Nanobody designs against a Sneathiella Hpt domain protein

A phenylalanine stands out among the acidic and polar side chains on one helical face of the target, an Hpt domain-containing protein from Sneathiella. The sequence used may be one domain of that protein.

Target sequence: MSENDHVPLGDIAFLDHIATNASPAAARALLESVPGAIFEELEKISNALVAKDSVALKSACHSLRGACYSIQATRLAETARQMEEIATDLTLAQDYLDYLQNVGAETVDWWTEFLDGGRYLEASEP

Starting nanobody: DVQLVESGGGSVQAGGSLRLSCAASGKNLNYWAMGWFRQAPGKEREGVAAGRAYGSKTYYADSVKGRFTVSLDNAENTVYLQMNSLKPEDTALYYCAADRKGTYRRLRVSSYDYWGQGTQVTVSS

Modelled complex:
């Protein structure tokens, strides 16, 4: 069961605020950096579970949670918080990993839809 | 380092089905975008389908929507292309490709860093 499906993936108003209050170049740079950053943090969480390192797991979950709240990626932030709470139970954390990874990918998908439809996207895609 | 090996190509009559597989070796591709591309003789390589192991977003070329389905299996480190209702126009060399950034930017050839050798699909009328 998806525990956080009713929590939003992100906040359009927040993204619009960035778009109207930063230069186009600064807004684009910030917004385009988010997908990679999310996946980097998810990889740290996965690696901590492979290493059976509860301390590293808790730290990586805490970091992801904070980063996601700062950009209003609330569903992923809540999912990271829930994993942080169970980080000392590696079996339970392992069982929760797939859900966290799917919420992360859905957040990135939601985010890139905004980028693709926003005024910040250029033909400069790699 | 990372190698992509396609399989499952072959000859089939129009209206038939084929399932292509692309096995990845060397690295776990959980967060990478995986895409299928094709190239008919004398034509430019074009995007067919792309997806990621996690997340719900998939992309398809208009010419294959409703007929082709891309799917990914993290446990097998493999991406699949199910091709149904095949047409002679689908005849091409099909390539598997991977984008390390994982943010797949539609079906652009330039977005993909790693490529397989290709598997031939031939559809006869």
């Amino acid at each position: 069961m998806s525990e956080n499906d009713h929590v939003p993936l992100g906040d359009i108003a927040f993204l619009d605020h960035i778009a109207t209050n930063a230069s186009p170049a600064a807004a684009r740079a910030l917004l385009e950096s988010v997908p990679g950053a999310i996946f980097e943090e998810l990889e740290k969480i996965s690696n901590a579970l492979v290493a059976k390192d509860s301390v590293a797991l808790k730290s990586a979950c805490h970091s992801l949670r904070g980063a996601c709240y700062s950009i209003q990626a609330t569903r992923l932030a809540e999912t990271a918080r829930q994993m942080e709470e169970i980080a000392t139970d590696l079996t339970l954390a392992q069982d929760y990993l797939d859900y966290l990874q799917n919420v992360g990918a859905e957040t990135v998908d939601w985010w890139t839809e905004f980028l693709d439809g926003g005024r910040y996207l250029e033909a400069s895609e790699p | 380092d990372v190698q992509l090996v396609e399989s499952g190509g072959g000859s089939v009559q129009a209206g038939g089905s084929l399932r292509l597989s692309c096995a990845a070796s060397g690295k776990n591709l959980n967060y990478w975008a995986m895409g299928w591309f094709r190239q008919a003789p004398g034509k430019e390589r074009e995007g067919v389908a792309a997806g990621r192991a996690y997340g719900s977003k998939t992309y398809y070329a208009d010419s294959v929507k409703g007929r082709f389905t891309v799917s990914l299996d993290n446990a097998e480190n493999t991406v699949y292309l199910q091709m149904n209702s095949l047409k002679p126009e689908d005849t091409a060399l099909y390539y598997c490709a991977a984008d390390r950034k994982g943010t797949y930017r539609r079906l652009r050839v330039s977005s993909y860093d790693y490529w397989g050798q290709g598997t031939q699909v031939t559809v006869s009328s």

All structures and changes in binding were computed, and none was confirmed by measurement. Residues are numbered sequentially along each chain, without an antibody numbering scheme, and every edit was to the binder. The starting nanobody, the initial running best, had no reliable pose on the target.

1. The first design changed tyrosine 54 to phenylalanine in CDR2 and arginine 108 to leucine in CDR3. Neither old residue had assignable contacts. Predicted binding was reduced. Removing a hydroxyl and a positive charge left the pose uncertain, so there were no contacts to explain the drop.

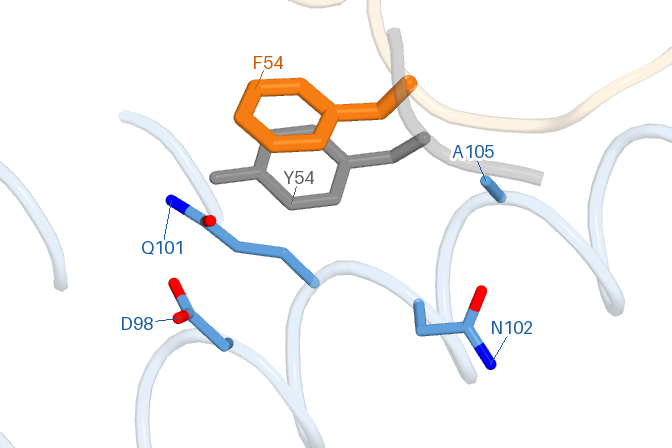
Tyrosine 54 to phenylalanine near target Asp98, Gln101 and Asn102, with the old side chain gray, the new one orange and target residues blue. Throughout, dashed lines are the polar contacts of just the one model drawn; the discussion ignores those that don't recur across predictions.

2. Tyrosine 54 to phenylalanine was next paired with serine 110 to glutamate in CDR3, again with no known contacts. This design ranked lower than the start. It found no settled pose, and the shared phenylalanine edit could not be blamed without a test on its own.

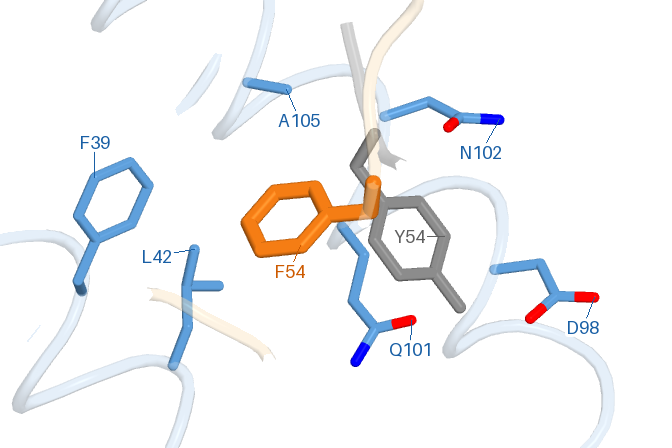
Tyrosine 54 to phenylalanine, with target Phe39, Asp98, Gln101 and Asn102.

3. The edits were tyrosine 31 to glycine in CDR1 and arginine 108 to serine, both removing large side chains with no established partners. The result was a poorer predicted binder. Glycine offers little packing surface and loosens a loop, but without a dependable pose that explanation remained a guess.

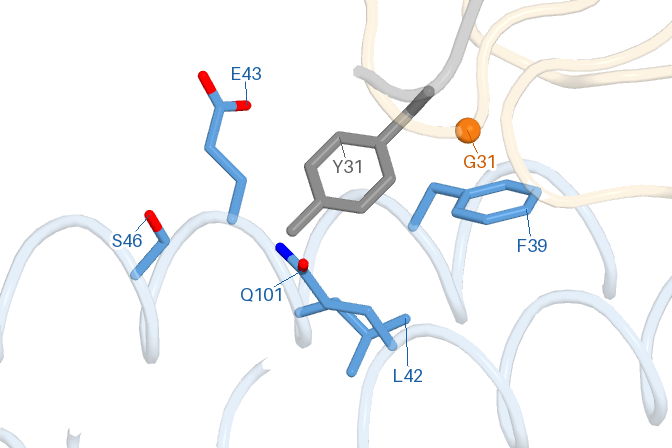
Tyrosine 31 to glycine, with target Phe39, Leu42 and Gln101.

4. Tyrosine 31 to glutamine came with arginine 52 to valine in CDR2, neither old residue having a defined contact. The design was less likely to bind, by the model. It had given up an aromatic ring and a charge, and its placement stayed unresolved.

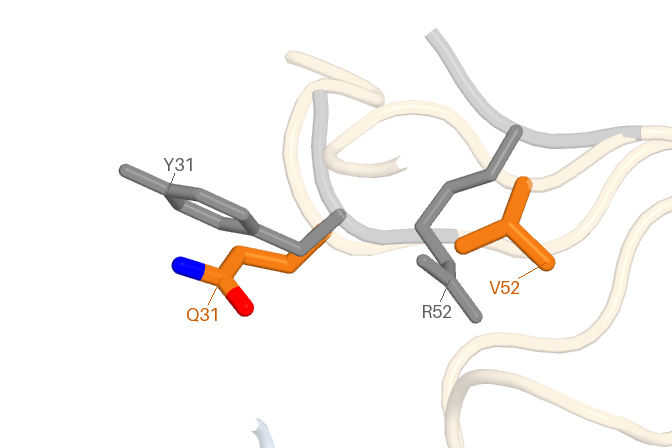
Tyrosine 31 to glutamine and arginine 52 to valine in superimposed binders, with no target residue near enough to draw.

5. This design changed arginine 52 to tyrosine and arginine 106 to lysine in CDR3, where contacts were likewise unknown. It ranked lower, and the start remained the running best. No trustworthy interface emerged to show which arginine mattered.

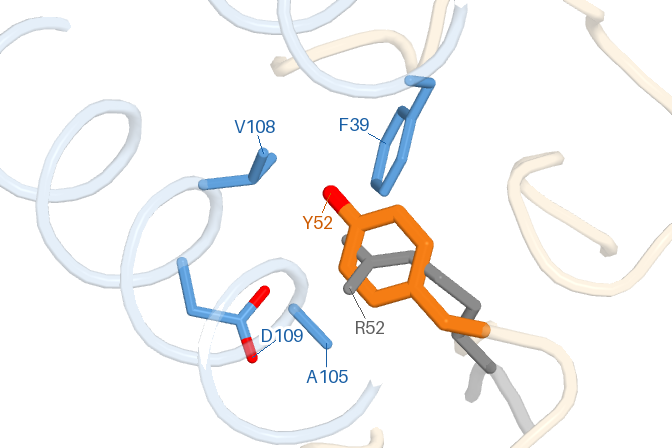
Arginine 52 to tyrosine, with target Phe39, Ala105, Val108 and Asp109.

6. Two CDR1 residues without assigned contacts were edited, leucine 29 to phenylalanine and tyrosine 31 to phenylalanine. Predicted binding improved, and this became the running best. A credible pose appeared, with Phe31 against target Phe39, Leu42 and Gln101, while Phe29 made no consistent target contact. A ring without a hydroxyl plausibly suited this largely nonpolar patch, though Phe29 may have helped by shaping the loop.

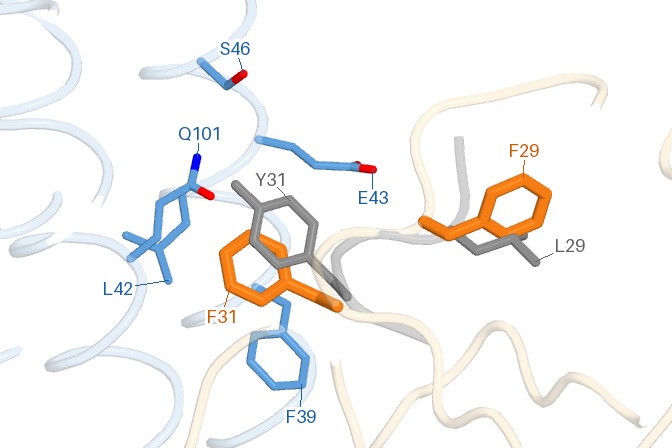
Tyrosine 31 to phenylalanine and leucine 29 to phenylalanine, with target Phe39, Leu42 and Gln101.

7. In CDR3, lysine 101 to glutamine was combined with arginine 106 to proline. The lysine had only grazed target Phe39, and the arginine had no regular partner. The design was a poorer predicted binder than the running best. The pose became uncertain, which such sparse contacts did not explain; altered loop shape or lost positive charge may have contributed.

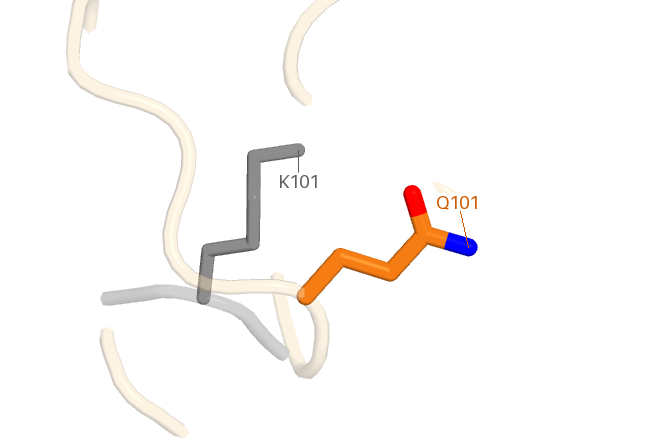
Lysine 101 to glutamine, overlaid on the earlier pose, with no target residue close enough to draw.

8. Lysine 57 to histidine in CDR2 accompanied arginine 106 to proline. Lys57 had lain against target Asp109 and Glu113, forming a salt bridge with the latter, while Arg106 had no lasting contact. Predicted binding was essentially unchanged, and the edits were not kept. The pose shifted: His57 met target Asn102, Ala105 and Glu106, Pro106 stayed unengaged, and Phe31 left its patch. Binder Trp32 now rested on target Phe39 and Glu40, and binder Arg100 paired with target Glu43, apparently offsetting the losses.

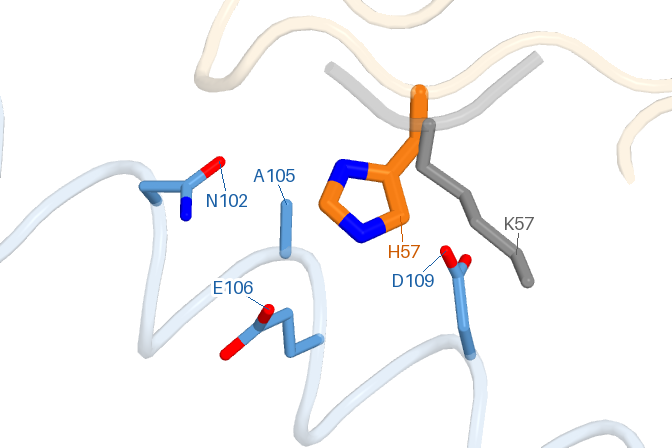
Lysine 57 to histidine, with the old binder overlaid on the new pose beside target Asn102, Ala105, Glu106 and Asp109.

9. Alanine 53 to glycine in CDR2 was tried with arginine 106 to proline. Neither old residue had touched the target consistently. Predicted binding was sharply reduced. No reliable pose remained. Since proline had been tolerated in design 8, added flexibility in CDR2 was a reasonable suspect, although the contacts gave no answer.

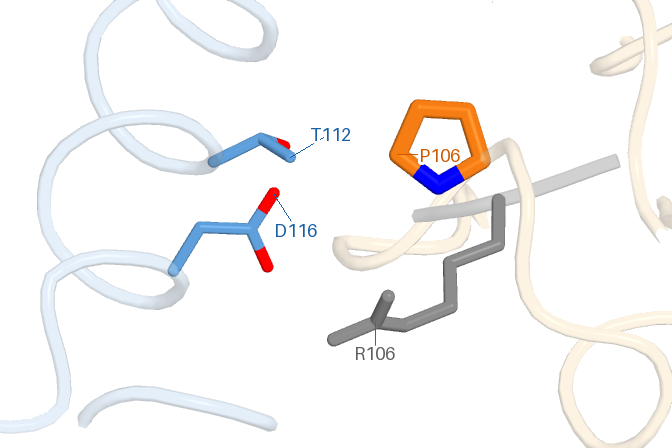
Arginine 106 to proline, with target Thr112 and Asp116.

10. The edits were asparagine 30 to glycine in CDR1 and arginine 52 to lysine. Asn30 had brushed target Gln101, while Arg52 had packed against target Phe39 and formed a salt bridge with Asp109. The design was much less likely to bind, by the model. Its pose was no longer defined. Lysine keeps the charge but lacks arginine's flat guanidinium group, which may have been needed to serve both partners; the glycine could also have unsettled CDR1.

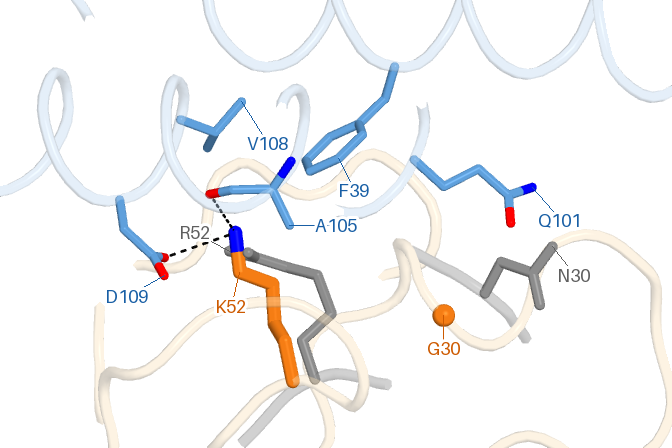
Arginine 52 to lysine and asparagine 30 to glycine, with target Phe39, Gln101 and Asp109.

11. Phenylalanine 31 to glutamine was joined by arginine 52 to histidine. Both old residues had touched target Phe39, with Phe31 also reaching Leu42 and Gln101, and Arg52 bridging to Asp109. This design ranked far lower and had no dependable pose. A polar amide probably replaced the ring poorly, and histidine, short and mostly neutral, was unlikely to sustain the salt bridge.

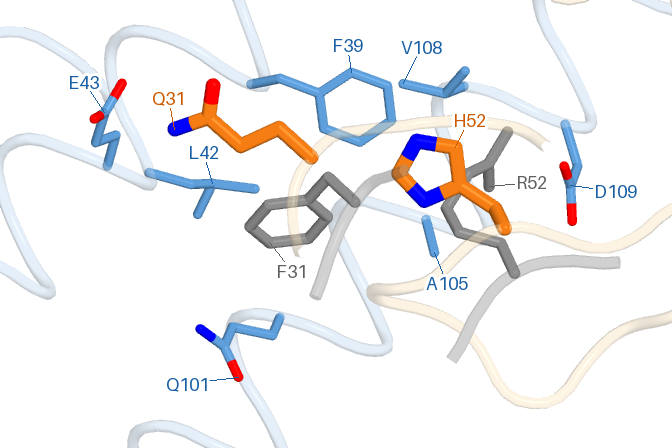
Phenylalanine 31 to glutamine and arginine 52 to histidine, with target Phe39, Leu42, Gln101 and Asp109.

12. CDR3 received threonine 103 to isoleucine and arginine 105 to leucine. Thr103 had lightly touched target Pro35 and Thr112, and Arg105 had formed a salt bridge with target Glu32. The design was a much better predicted binder and became the running best. Ile103 settled against target Pro35 and Gly36, whereas Leu105 had no persistent contact. Glycine leaves room on a helix surface, and a larger nonpolar side chain plausibly filled it, though the two edits were never separated.

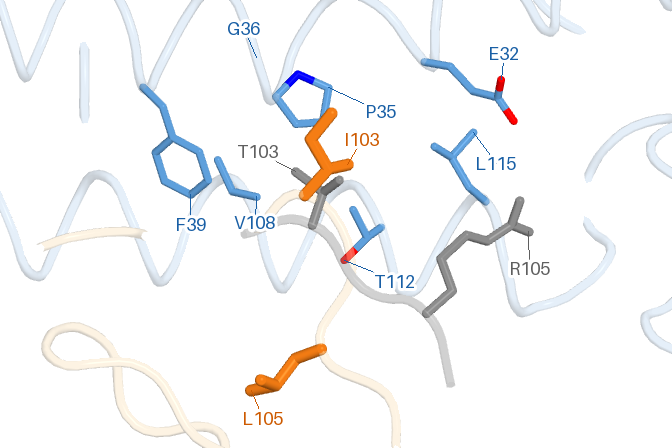
Threonine 103 to isoleucine and arginine 105 to leucine, with target Glu32, Pro35, Gly36 and Thr112.

13. Methionine 34 to alanine in CDR1 was paired with tyrosine 104 to arginine in CDR3. Met34 had no regular target contact, and Tyr104 had rested on target Thr112 and Asp116. Predicted binding fell steeply. Arg104 formed salt bridges with target Glu32 and Asp116, but binder Trp32 replaced Phe31 on target Phe39, Leu42 and Gln101. Ala34 made no contact either. This position usually points into the nanobody core, so shrinking it may have undermined CDR1.

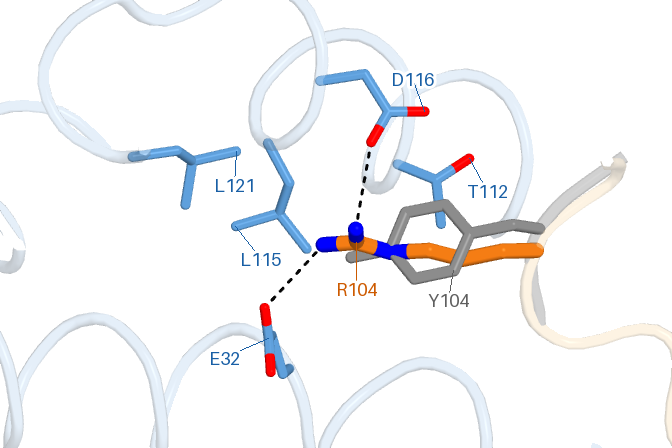
Tyrosine 104 to arginine, with target Glu32, Thr112 and Asp116.

14. This design combined phenylalanine 31 to tyrosine with glycine 55 to asparagine in CDR2. Phe31 had contacted target Phe39, Leu42, Gln101 and Ala105, and the Gly55 backbone had hydrogen-bonded to target Asn102. It was a far poorer predicted binder, without a settled pose. The restored hydroxyl may have fitted the nonpolar patch badly, consistent with design 6, or the asparagine may have crowded a close backbone approach.

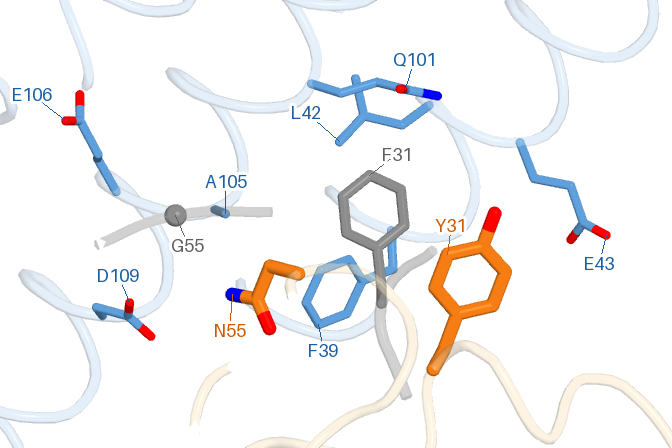
Phenylalanine 31 to tyrosine and glycine 55 to asparagine, with target Phe39, Leu42, Gln101 and Ala105.

15. Tyrosine 54 to lysine came with tyrosine 104 to arginine. Tyr54 had hydrogen-bonded to target Asp98 and packed against it, Gln101 and Asn102; Tyr104 had lain on target Thr112 and Asp116. The design ranked higher and became the running best. Lys54 formed a salt bridge with Asp98 and a hydrogen bond to Gln101, still packing on Gln101 and Asn102. Arg104 kept the tyrosine's packing partners and bridged to target Glu32 and Asp116, despite the like charge of target Arg28 nearby. Long cationic side chains seemingly added charge pairing while preserving packing, which also made Ala34 the likelier problem in design 13.

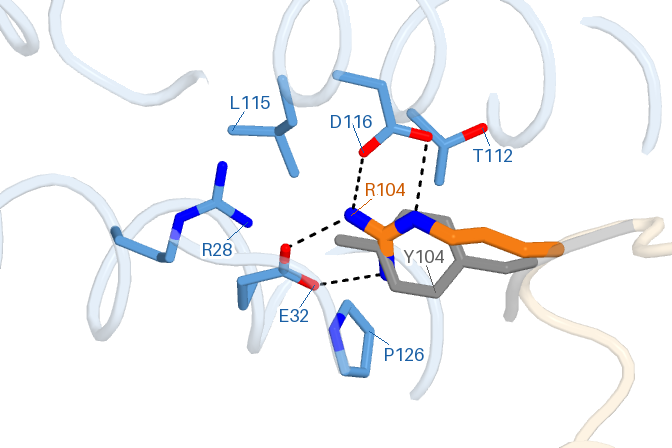
Tyrosine 104 to arginine, with target Arg28, Glu32, Thr112 and Asp116.

16. The CDR3 edits were glycine 102 to arginine and arginine 106 to histidine. Gly102 had skimmed target Phe39, and Arg106 by now formed salt bridges with target Asp116 and Glu125. Predicted binding was reduced. Arg102 found no steady partner, and His106 kept only a hydrogen bond to Asp116. The lost charge pairing was a likely cost, perhaps with strain from replacing the glycine.

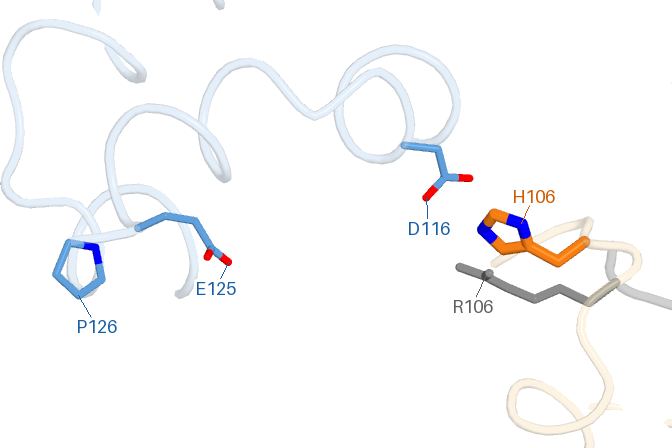
Arginine 106 to histidine, with target Asp116, Glu125 and Pro126.

17. Arginine 104 to lysine was combined with arginine 106 to lysine. Both arginines had bridged to target Asp116, with Arg104 also pairing with Glu32, packing on Thr112 and sitting near Arg28, and Arg106 reaching Glu125. The design was less likely to bind, by the model. Lys104 retained the packing and the Asp116 bridge, while Lys106 held only Glu125. Charge was unchanged, suggesting that arginine's broader head group was better at spanning neighboring carboxylates.

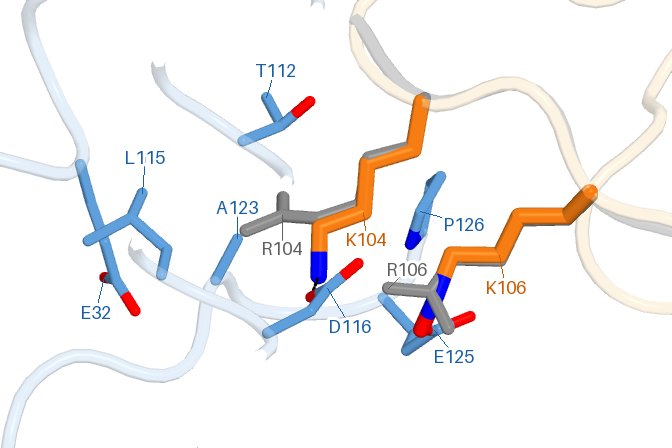
Arginine 104 to lysine and arginine 106 to lysine, with target Glu32, Thr112, Asp116 and Glu125.

Design 15 was the best overall, a far better predicted binder than the start, with a confidently modelled interface. It carried Phe29 and Phe31 from design 6, Ile103 and Leu105 from design 12, and its own Lys54 and Arg104.

Final sequence: DVQLVESGGGSVQAGGSLRLSCAASGKNFNFWAMGWFRQAPGKEREGVAAGRAKGSKTYYADSVKGRFTVSLDNAENTVYLQMNSLKPEDTALYYCAADRKGIRLRLRVSSYDYWGQGTQVTVSS

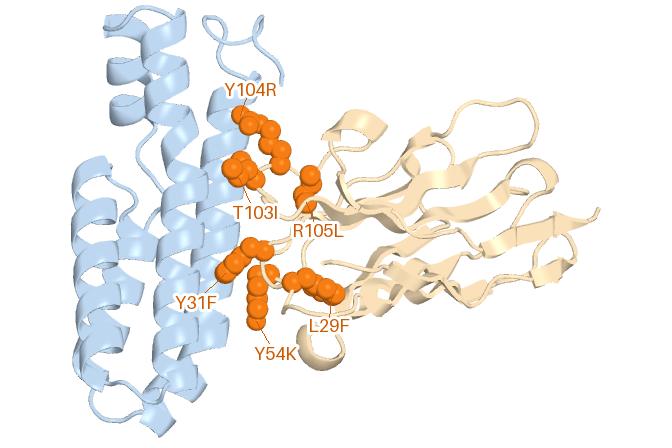
The final complex, with the target pale blue, the binder pale orange and side chains that differ from the start as orange spheres.

The predictions favored nonpolar packing around target Phe39, flanked by positive charges. Phenylalanine at binder position 31 covered target Phe39 and Leu42, and isoleucine at 103 suited target Pro35. Binder Arg52 linked target Phe39 to Asp109, while binder Lys54 and Lys57 paired with target Asp98 and Glu113, respectively. Binder Gly55 and Ser56 hydrogen-bonded to target Asn102 and Glu106. At binder positions 104 and 106, arginines were favored for the target's Glu32, Asp116 and Glu125 cluster.

Because edits came in pairs, the warnings are inferences. The predictions argued against polar groups at binder position 31, replacing Arg52, adding a side chain at Gly55, substituting lysine for the two CDR3 arginines, and trimming Met34 or Ala53, which may support the loops. Extra positive charge appeared useful only where it reached an acidic partner and the central packing stayed intact.